Designing a minibinder for an HNH endonuclease domain-containing protein

The binder covers a largely hydrophobic patch on an HNH endonuclease domain-containing protein, where loops and the end of the chain expose greasy side chains alongside backbone groups free to hydrogen bond. All structures and outcomes here come from model predictions, and none from experiment.

Target sequence: MALLKQCSYRGCRKILRDNVKFCDYHQARFELEEKERYKEYQDRRLKDKEKKKQQQFYNSDSWKRVREAVVSDYLGIDIYEYYTTGRIVQGETVHHIIELKDNWSCRLDINNLIYLTERNHRKIHAIYDKSNKDKRIMQDKLFKIINKFQNDFII

Starting binder, 93 residues: PSKEEKIELAKKYVEIAAEMIRRYEEEQGRPVKDSDSQHFYDVLGEIKKDMRESGIRISLLKLRMLLEGIRRLAIGEITYEEFYEVLLEILLN

Modelled complex:
């Protein structure tokens, strides 16, 4: 004796005779929704993995030592601020000019690192986010600023 | 700048630092602490601005010496006379 079952999709009232969970329409929709949910899960997992990798890097002794060297090399000064406004302000964070996600091999390269205030760090990231062209232009500017500082202050 | 002009600049920079430290302590209602890092950079910036305007260019090592001298002066580790000697070392050598 076969029991009649209602489609299990929320709000659907279609009656089903076979041992199936959804009507044809909601079966297709369910499969699409499951594919989208799985993609979202995979994207979240990859993002979490990348975040964990970066977090482990920033906690590493190698990073702490390089960070200290960078801060010392710039006397704790935000040199982007210095060359754009003439003001000497204390920095707060070390910025990877070529980002970790774009080239992991440069993560400890002192020539890829610049000391900045959080305000300038956020400003530069906002410029990076505008376009790849704007990002490249800002990266070239930051490398030029590093070179200018080294030339202006080398003994 | 001549040696004599650099000596006068050293005196000027002691006075700049002294006035900025005095004003900061008045505004904060307390002595300068070692944690007041931006204050040291503010004093450095004012002196460096005058150095540029006066035709003085110093190395990174000397800029480091100046920042450290400002910090030590501001927190009371060295006297104004000792800071003056740091400035003479920076400007005359």
């Amino acid at each position: 004796m076969a029991l009649l079952k209602q489609c299990s999709y929320r709000g659907c009232r279609k009656i089903l005779r076979d041992n199936v969970k959804f009507c044809d329409y909601h079966q297709a929709r369910f499969e699409l929704e499951e594919k989208e949910r799985y993609k979202e899960y995979q994207d979240r997992r990859l993002k979490d993995k990348e975040k964990k990798k970066q977090q482990q890097f920033y906690n590493s002794d190698s990073w702490k030592r390089v960070r200290e060297a960078v801060v010392s090399d710039y006397l704790g000064i935000d040199i982007y601020e210095y060359y754009t406004t003439g003001r000497i302000v204390q920095g707060e964070t070390v910025h990877h000019i070529i980002e970790l996600k774009d080239n992991w091999s440069c993560r400890l390269d002192i020539n890829n690192l610049i000391y900045l205030t959080e305000r300038n760090h956020r400003k530069i990231h906002a410029i990076y986010d505008k376009s790849n062209k704007d990002k490249r232009i800002m990266q070239d500017k930051l490398f030029k600023i590093i070179n200018k500082f080294q030339n202006d202050f080398i003994i | 700048p001549s040696k004599e002009e650099k000596i006068e600049l050293a005196k000027k920079y002691v006075e700049i630092a002294a006035e900025m430290i005095r004003r900061y302590e008045e505004e904060q209602g307390r002595p300068v602490k070692d944690s007041d890092s931006q204050h040291f950079y503010d004093v450095l910036g004012e002196i460096k601005k005058d150095m540029r305007e006066s035709g003085i260019r110093i190395s990174l090592l000397k800029l480091r010496m100046l920042l450290e001298g400002i910090r030590r002066l501001a927190i009371g580790e060295i006297t104004y006379e000792e800071f003056y000697e740091v400035l003479l070392e920076i400007l005359l050598n």

The binder's second helix lies against target L75, G76, I77, I88 and Q90, while its third helix meets target S72, L75, F149 and F153. The loop between them reaches the target's C-terminal tail. Every mutation is in the binder, and each mutant is built on and compared with the current lead, initially the starting design.

1. Q: What does R52->T + S59->T do? A: It gives a large predicted gain and becomes the current lead. Position 52, in the second helix, has no lasting target contact either way. In the loop, S59 rests against target I155, whereas T59 only grazes I155 and F153. Threonine's branched side chain might steady the loop, but the contacts do not explain the gain, and neither mutation can be credited alone.

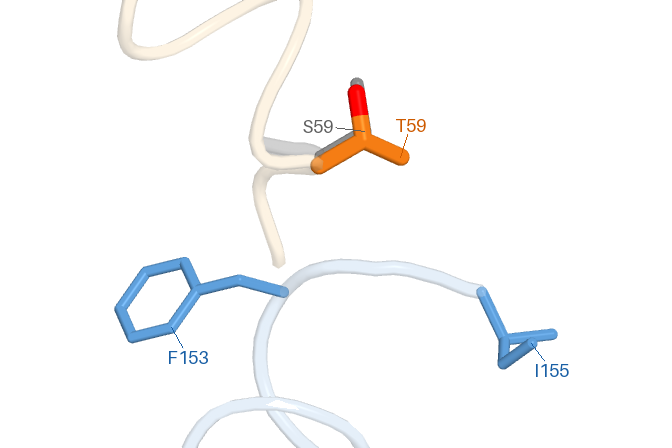
S59->T beside target F153 and I155, with the old side chain gray, the new one orange and target residues blue. Dashes in these pictures mark polar contacts in a single prediction; the discussion ignores those that don't recur across predictions.

2. Q: How does Y41->W + K48->Y + I58->A fare? A: Computed binding drops sharply, and the model cannot place the binder reliably. In the lead's second helix, Y41 hydrogen bonds to the backbone of target L75 and nestles against G76, I77, I88 and Q90. K48 hydrogen bonds to target Y82 and lies along I88 and F153, while loop residue I58 skims target D152 and F153. Tryptophan is bulkier than tyrosine and lacks its hydroxyl, a plausible cause among the three changes.

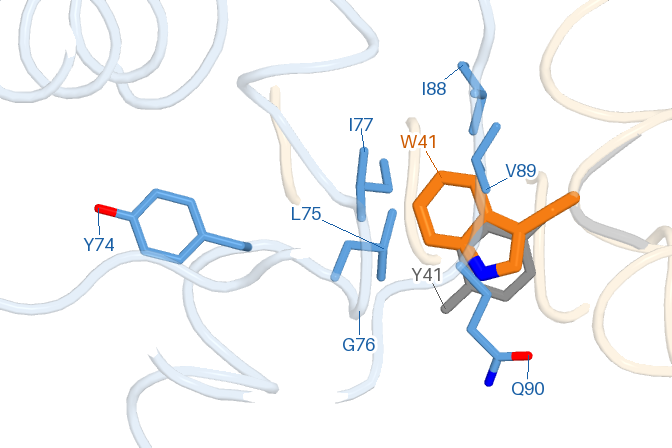
Y41->W laid onto the earlier design's pose, with target Y74, L75, G76, I77, I88, V89 and Q90.

3. Q: What follows from L44->Y + L67->M? A: The mutant is far less likely to bind, by the model, and has no dependable pose. L44, in the second helix, sits against target I88, and L67, in the third, against target L75. Leucine suits such greasy partners; a tyrosine ring may crowd the interface, or flexible methionine may fit less snugly.

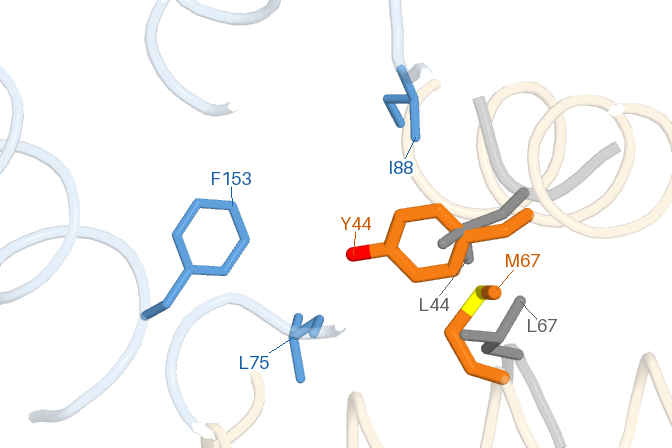
L44->Y + L67->M near target L75, I88 and F153.

4. Q: What about G45->A + R64->E? A: This pair is predicted to destabilize the complex greatly, leaving its arrangement uncertain. G45, in the second helix, just brushes target I88, so there may be little room for a side chain. R64, in the third, hydrogen bonds to the backbone of target S72 and leans on L75. Glutamate is shorter and cannot donate that bond, which could also account for the loss.

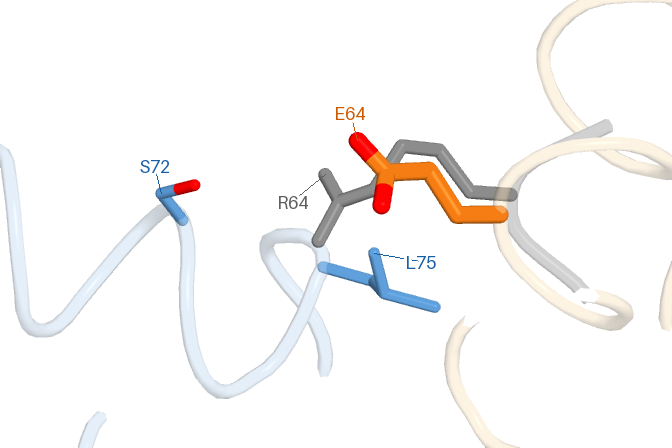
R64->E with target S72 and L75.

5. Q: How does the model respond to S37->E + Q38->E + I70->V? A: The modelled interaction gets much weaker. In the second helix, E37 keeps the hydrogen bond that S37 makes to target Q90 and adds some packing. Q38 hydrogen bonds to the backbone of target I88 and Q90 and touches V89, but E38 merely grazes Q90. Position 70, in the third helix, stays clear of the target. Losing glutamine's amide donor is the likeliest cause, though it is not tested alone.

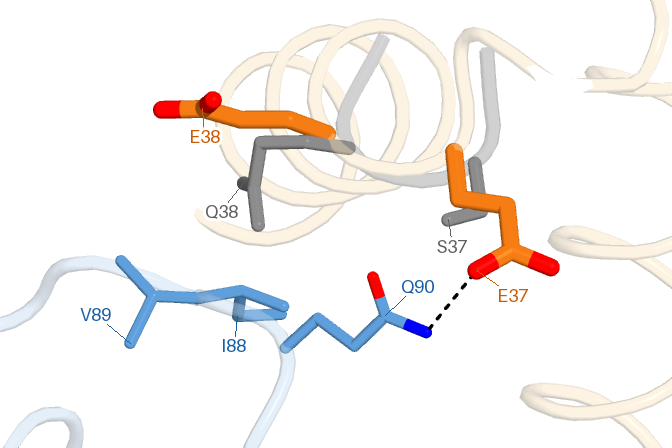
Q38->E + S37->E alongside target I88, V89 and Q90.

6. Q: What does L60->R do? A: It brings a predicted loss. At the start of the third helix, L60 lies among target L75, F149 and F153, and its backbone hydrogen bonds to that of F153. R60 keeps those neighbours, bonds its side chain to the F153 backbone, and pairs its own backbone with target I154 instead. Binder L67 also loses touch with target L75. That may contribute, but the contacts give no clear explanation.

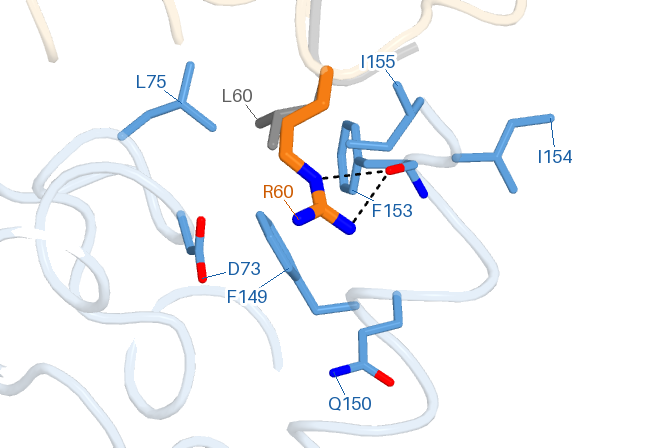
L60->R among target D73, L75, F149, Q150, F153, I154 and I155.

7. Q: What happens with S37->A? A: Computed binding is essentially unchanged, and the current lead stays. Alanine gives up serine's hydrogen bond to target Q90 and hardly reaches it, while a salt bridge appears between binder D42 and target R87. The serine bond seems dispensable, or the new bridge offsets its loss.

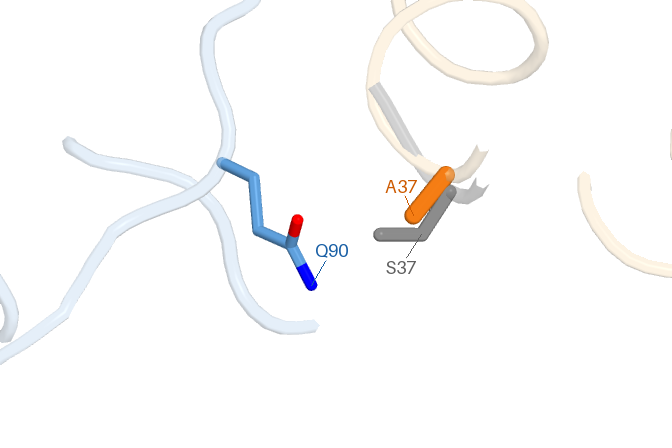
S37->A next to target Q90.

8. Q: How does L60->F + L63->Q turn out? A: Computed binding falls steeply, and no trustworthy pose emerges. These third-helix leucines both cover target L75 and F153, with L60 also reaching F149. A rigid ring at 60 may fit poorly, and glutamine at 63 would bring a polar amide to a greasy surface.

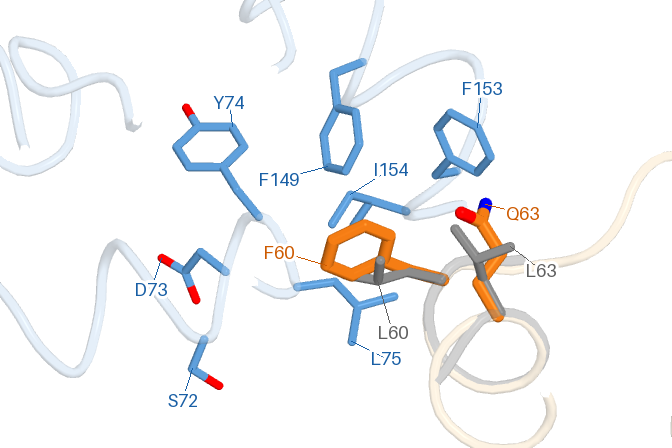
L60->F + L63->Q laid onto the earlier design's pose, with target S72, D73, Y74, L75, F149, F153 and I154.

9. Q: What comes of Q38->L + Y41->H? A: The result is a large predicted loss, with the binder's placement unresolved. Leucine cannot make Q38's hydrogen bonds to the backbone of target I88 and Q90. Histidine, shorter than tyrosine, probably struggles to reach the backbone of target L75. Either change could loosen the second helix.

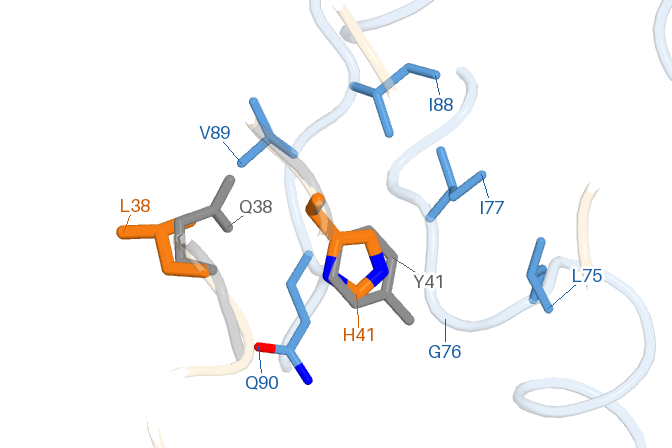
Q38->L + Y41->H laid onto the earlier design's pose, with target L75, G76, I77, I88, V89 and Q90.

10. Q: And Y41->L + K48->Y + L63->I? A: The modelled interaction weakens greatly, with no settled pose. Leucine at 41 has no hydroxyl for the backbone of target L75. Tyrosine replaces K48 beside target Y82, I88 and F153, and isoleucine's branching may disturb L63's fit against target L75 and F153. Every replacement of Y41 comes with other mutations, so its importance remains an inference.

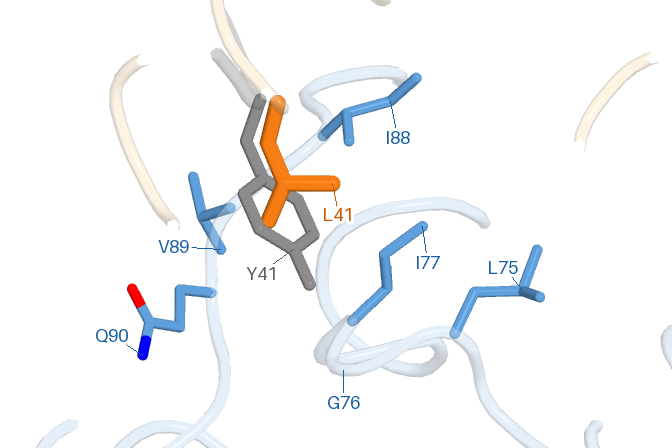
Y41->L with target L75, G76, I77, I88, V89 and Q90.

11. Q: What is the effect of D42->Y + G45->L + L67->Y? A: By the model, this mutant is much less likely to bind, and its position is undetermined. D42 and G45, in the second helix, only skim target I88, while L67 rests on target L75. All three side chains grow, which may push the helices off the target.

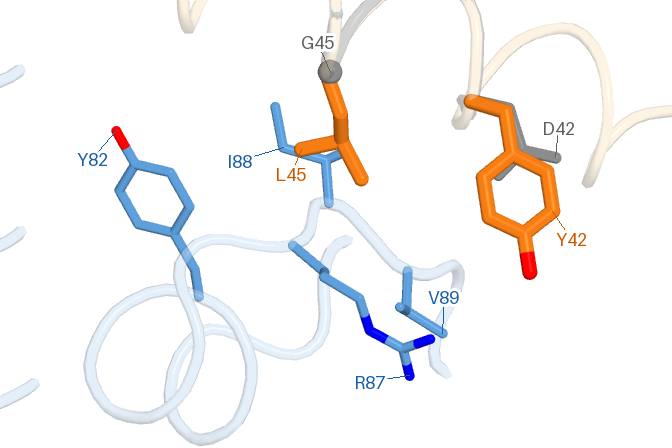
G45->L + D42->Y laid onto the earlier design's pose, with target Y82, R87, I88 and V89.

12. Q: Where does L44->N + L60->Y + R64->V lead? A: It is predicted to destabilize the complex severely, and no reliable pose is found. Asparagine is a polar substitute for the leucine facing target I88, and tyrosine may crowd target L75, F149 and F153. Valine cannot supply R64's hydrogen bond to the backbone of target S72. Their separate effects are unknown.

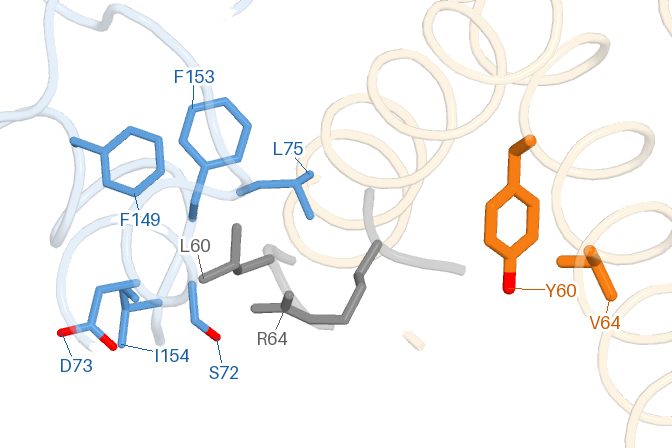
L60->Y + R64->V laid onto the earlier design's pose, with target S72, D73, L75, F149, F153 and I154.

13. Q: What does K48->L do? A: Computed binding goes up, and this mutant becomes the current lead. Lysine's hydrogen bond to target Y82 and its contact with I88 disappear, while leucine settles against the rings of target Y82 and F153. This lone mutation suggests that a compact, uncharged side chain suits these aromatic neighbours better.

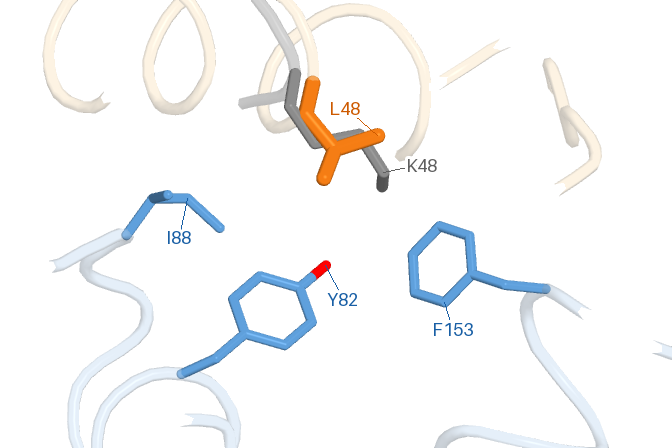
K48->L beside target Y82, I88 and F153.

14. Q: How does R57->N + I58->V + L67->P fare? A: It produces a heavy predicted loss and no credible pose. In the loop, R57 hydrogen bonds to the backbone of target N151, and I58 brushes target D152 and F153; both replacements are shorter. L67 only lightly touches target L75 in this lead, but proline there could break the third helix.

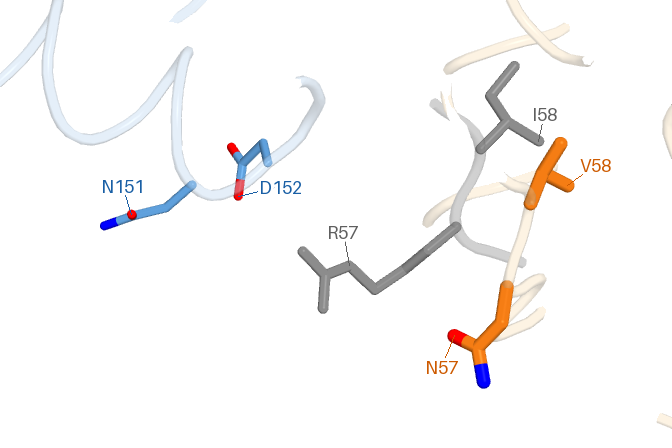
R57->N + I58->V laid onto the earlier design's pose, with target N151 and D152.

15. Q: What results from P1->M + R57->K + L60->R? A: The modelled interaction gets stronger, and the mutant becomes the current lead. Position 1 stays off the target, and K57 gives up the bond to target N151. R60 retains contact with target L75, F149 and F153, reaches I155, and hydrogen bonds to the backbone of F153, while its own backbone pairs with I154. Binder I58 now presses against target F153, and T59 against I154. L60->R alone gives a predicted loss in mutant 6, so its value may depend on L48 or the accompanying mutations.

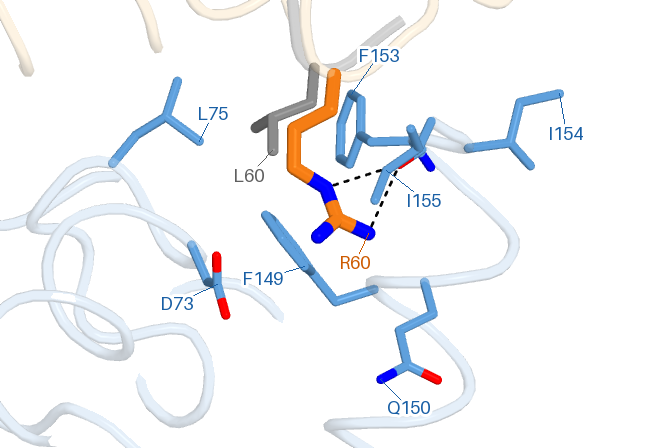
L60->R with target D73, L75, F149, Q150, F153, I154 and I155.

Mutant 15 is the best design overall, with a large predicted gain over the start and a confidently modelled interface. It carries P1->M + K48->L + R52->T + R57->K + S59->T + L60->R.

Final binder: MSKEEKIELAKKYVEIAAEMIRRYEEEQGRPVKDSDSQHFYDVLGEILKDMTESGIKITRLKLRMLLEGIRRLAIGEITYEEFYEVLLEILLN

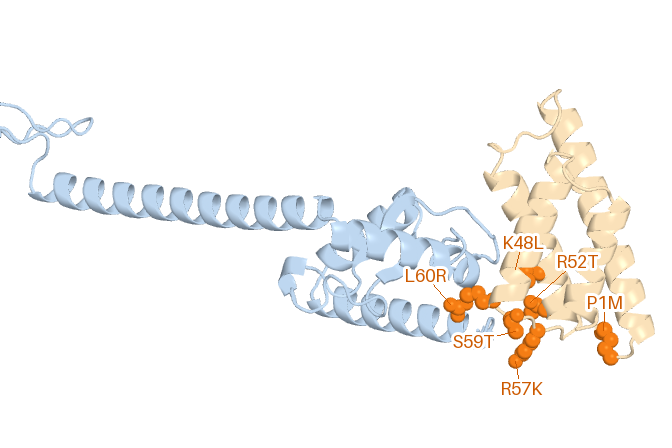
The final complex, with the target pale blue, the binder pale orange and side chains that differ from the start as orange spheres.

The predictions favor a binder that covers target L75, I88, F149 and F153 and hydrogen bonds to the surrounding backbone. On the binder, that means a glutamine amide at 38, tyrosine's ring and hydroxyl at 41, and arginine's long, hydrogen-bond-donating side chain at 64. Leucine suits 48, 63 and 67, while I58 and T59 follow the target's tail. Position 60 needs a side chain that can lie along the hydrophobic patch: leucine serves, and arginine is favored only in the final combination.

The predictions disfavor mutants that remove the hydrogen-bond donors at 38 or 64, replace Y41 or L44, enlarge G45, put rings at 48 or 60, or introduce a polar group at 63 or proline at 67. These warnings all rest on combined mutations, so each individual cause is tentative.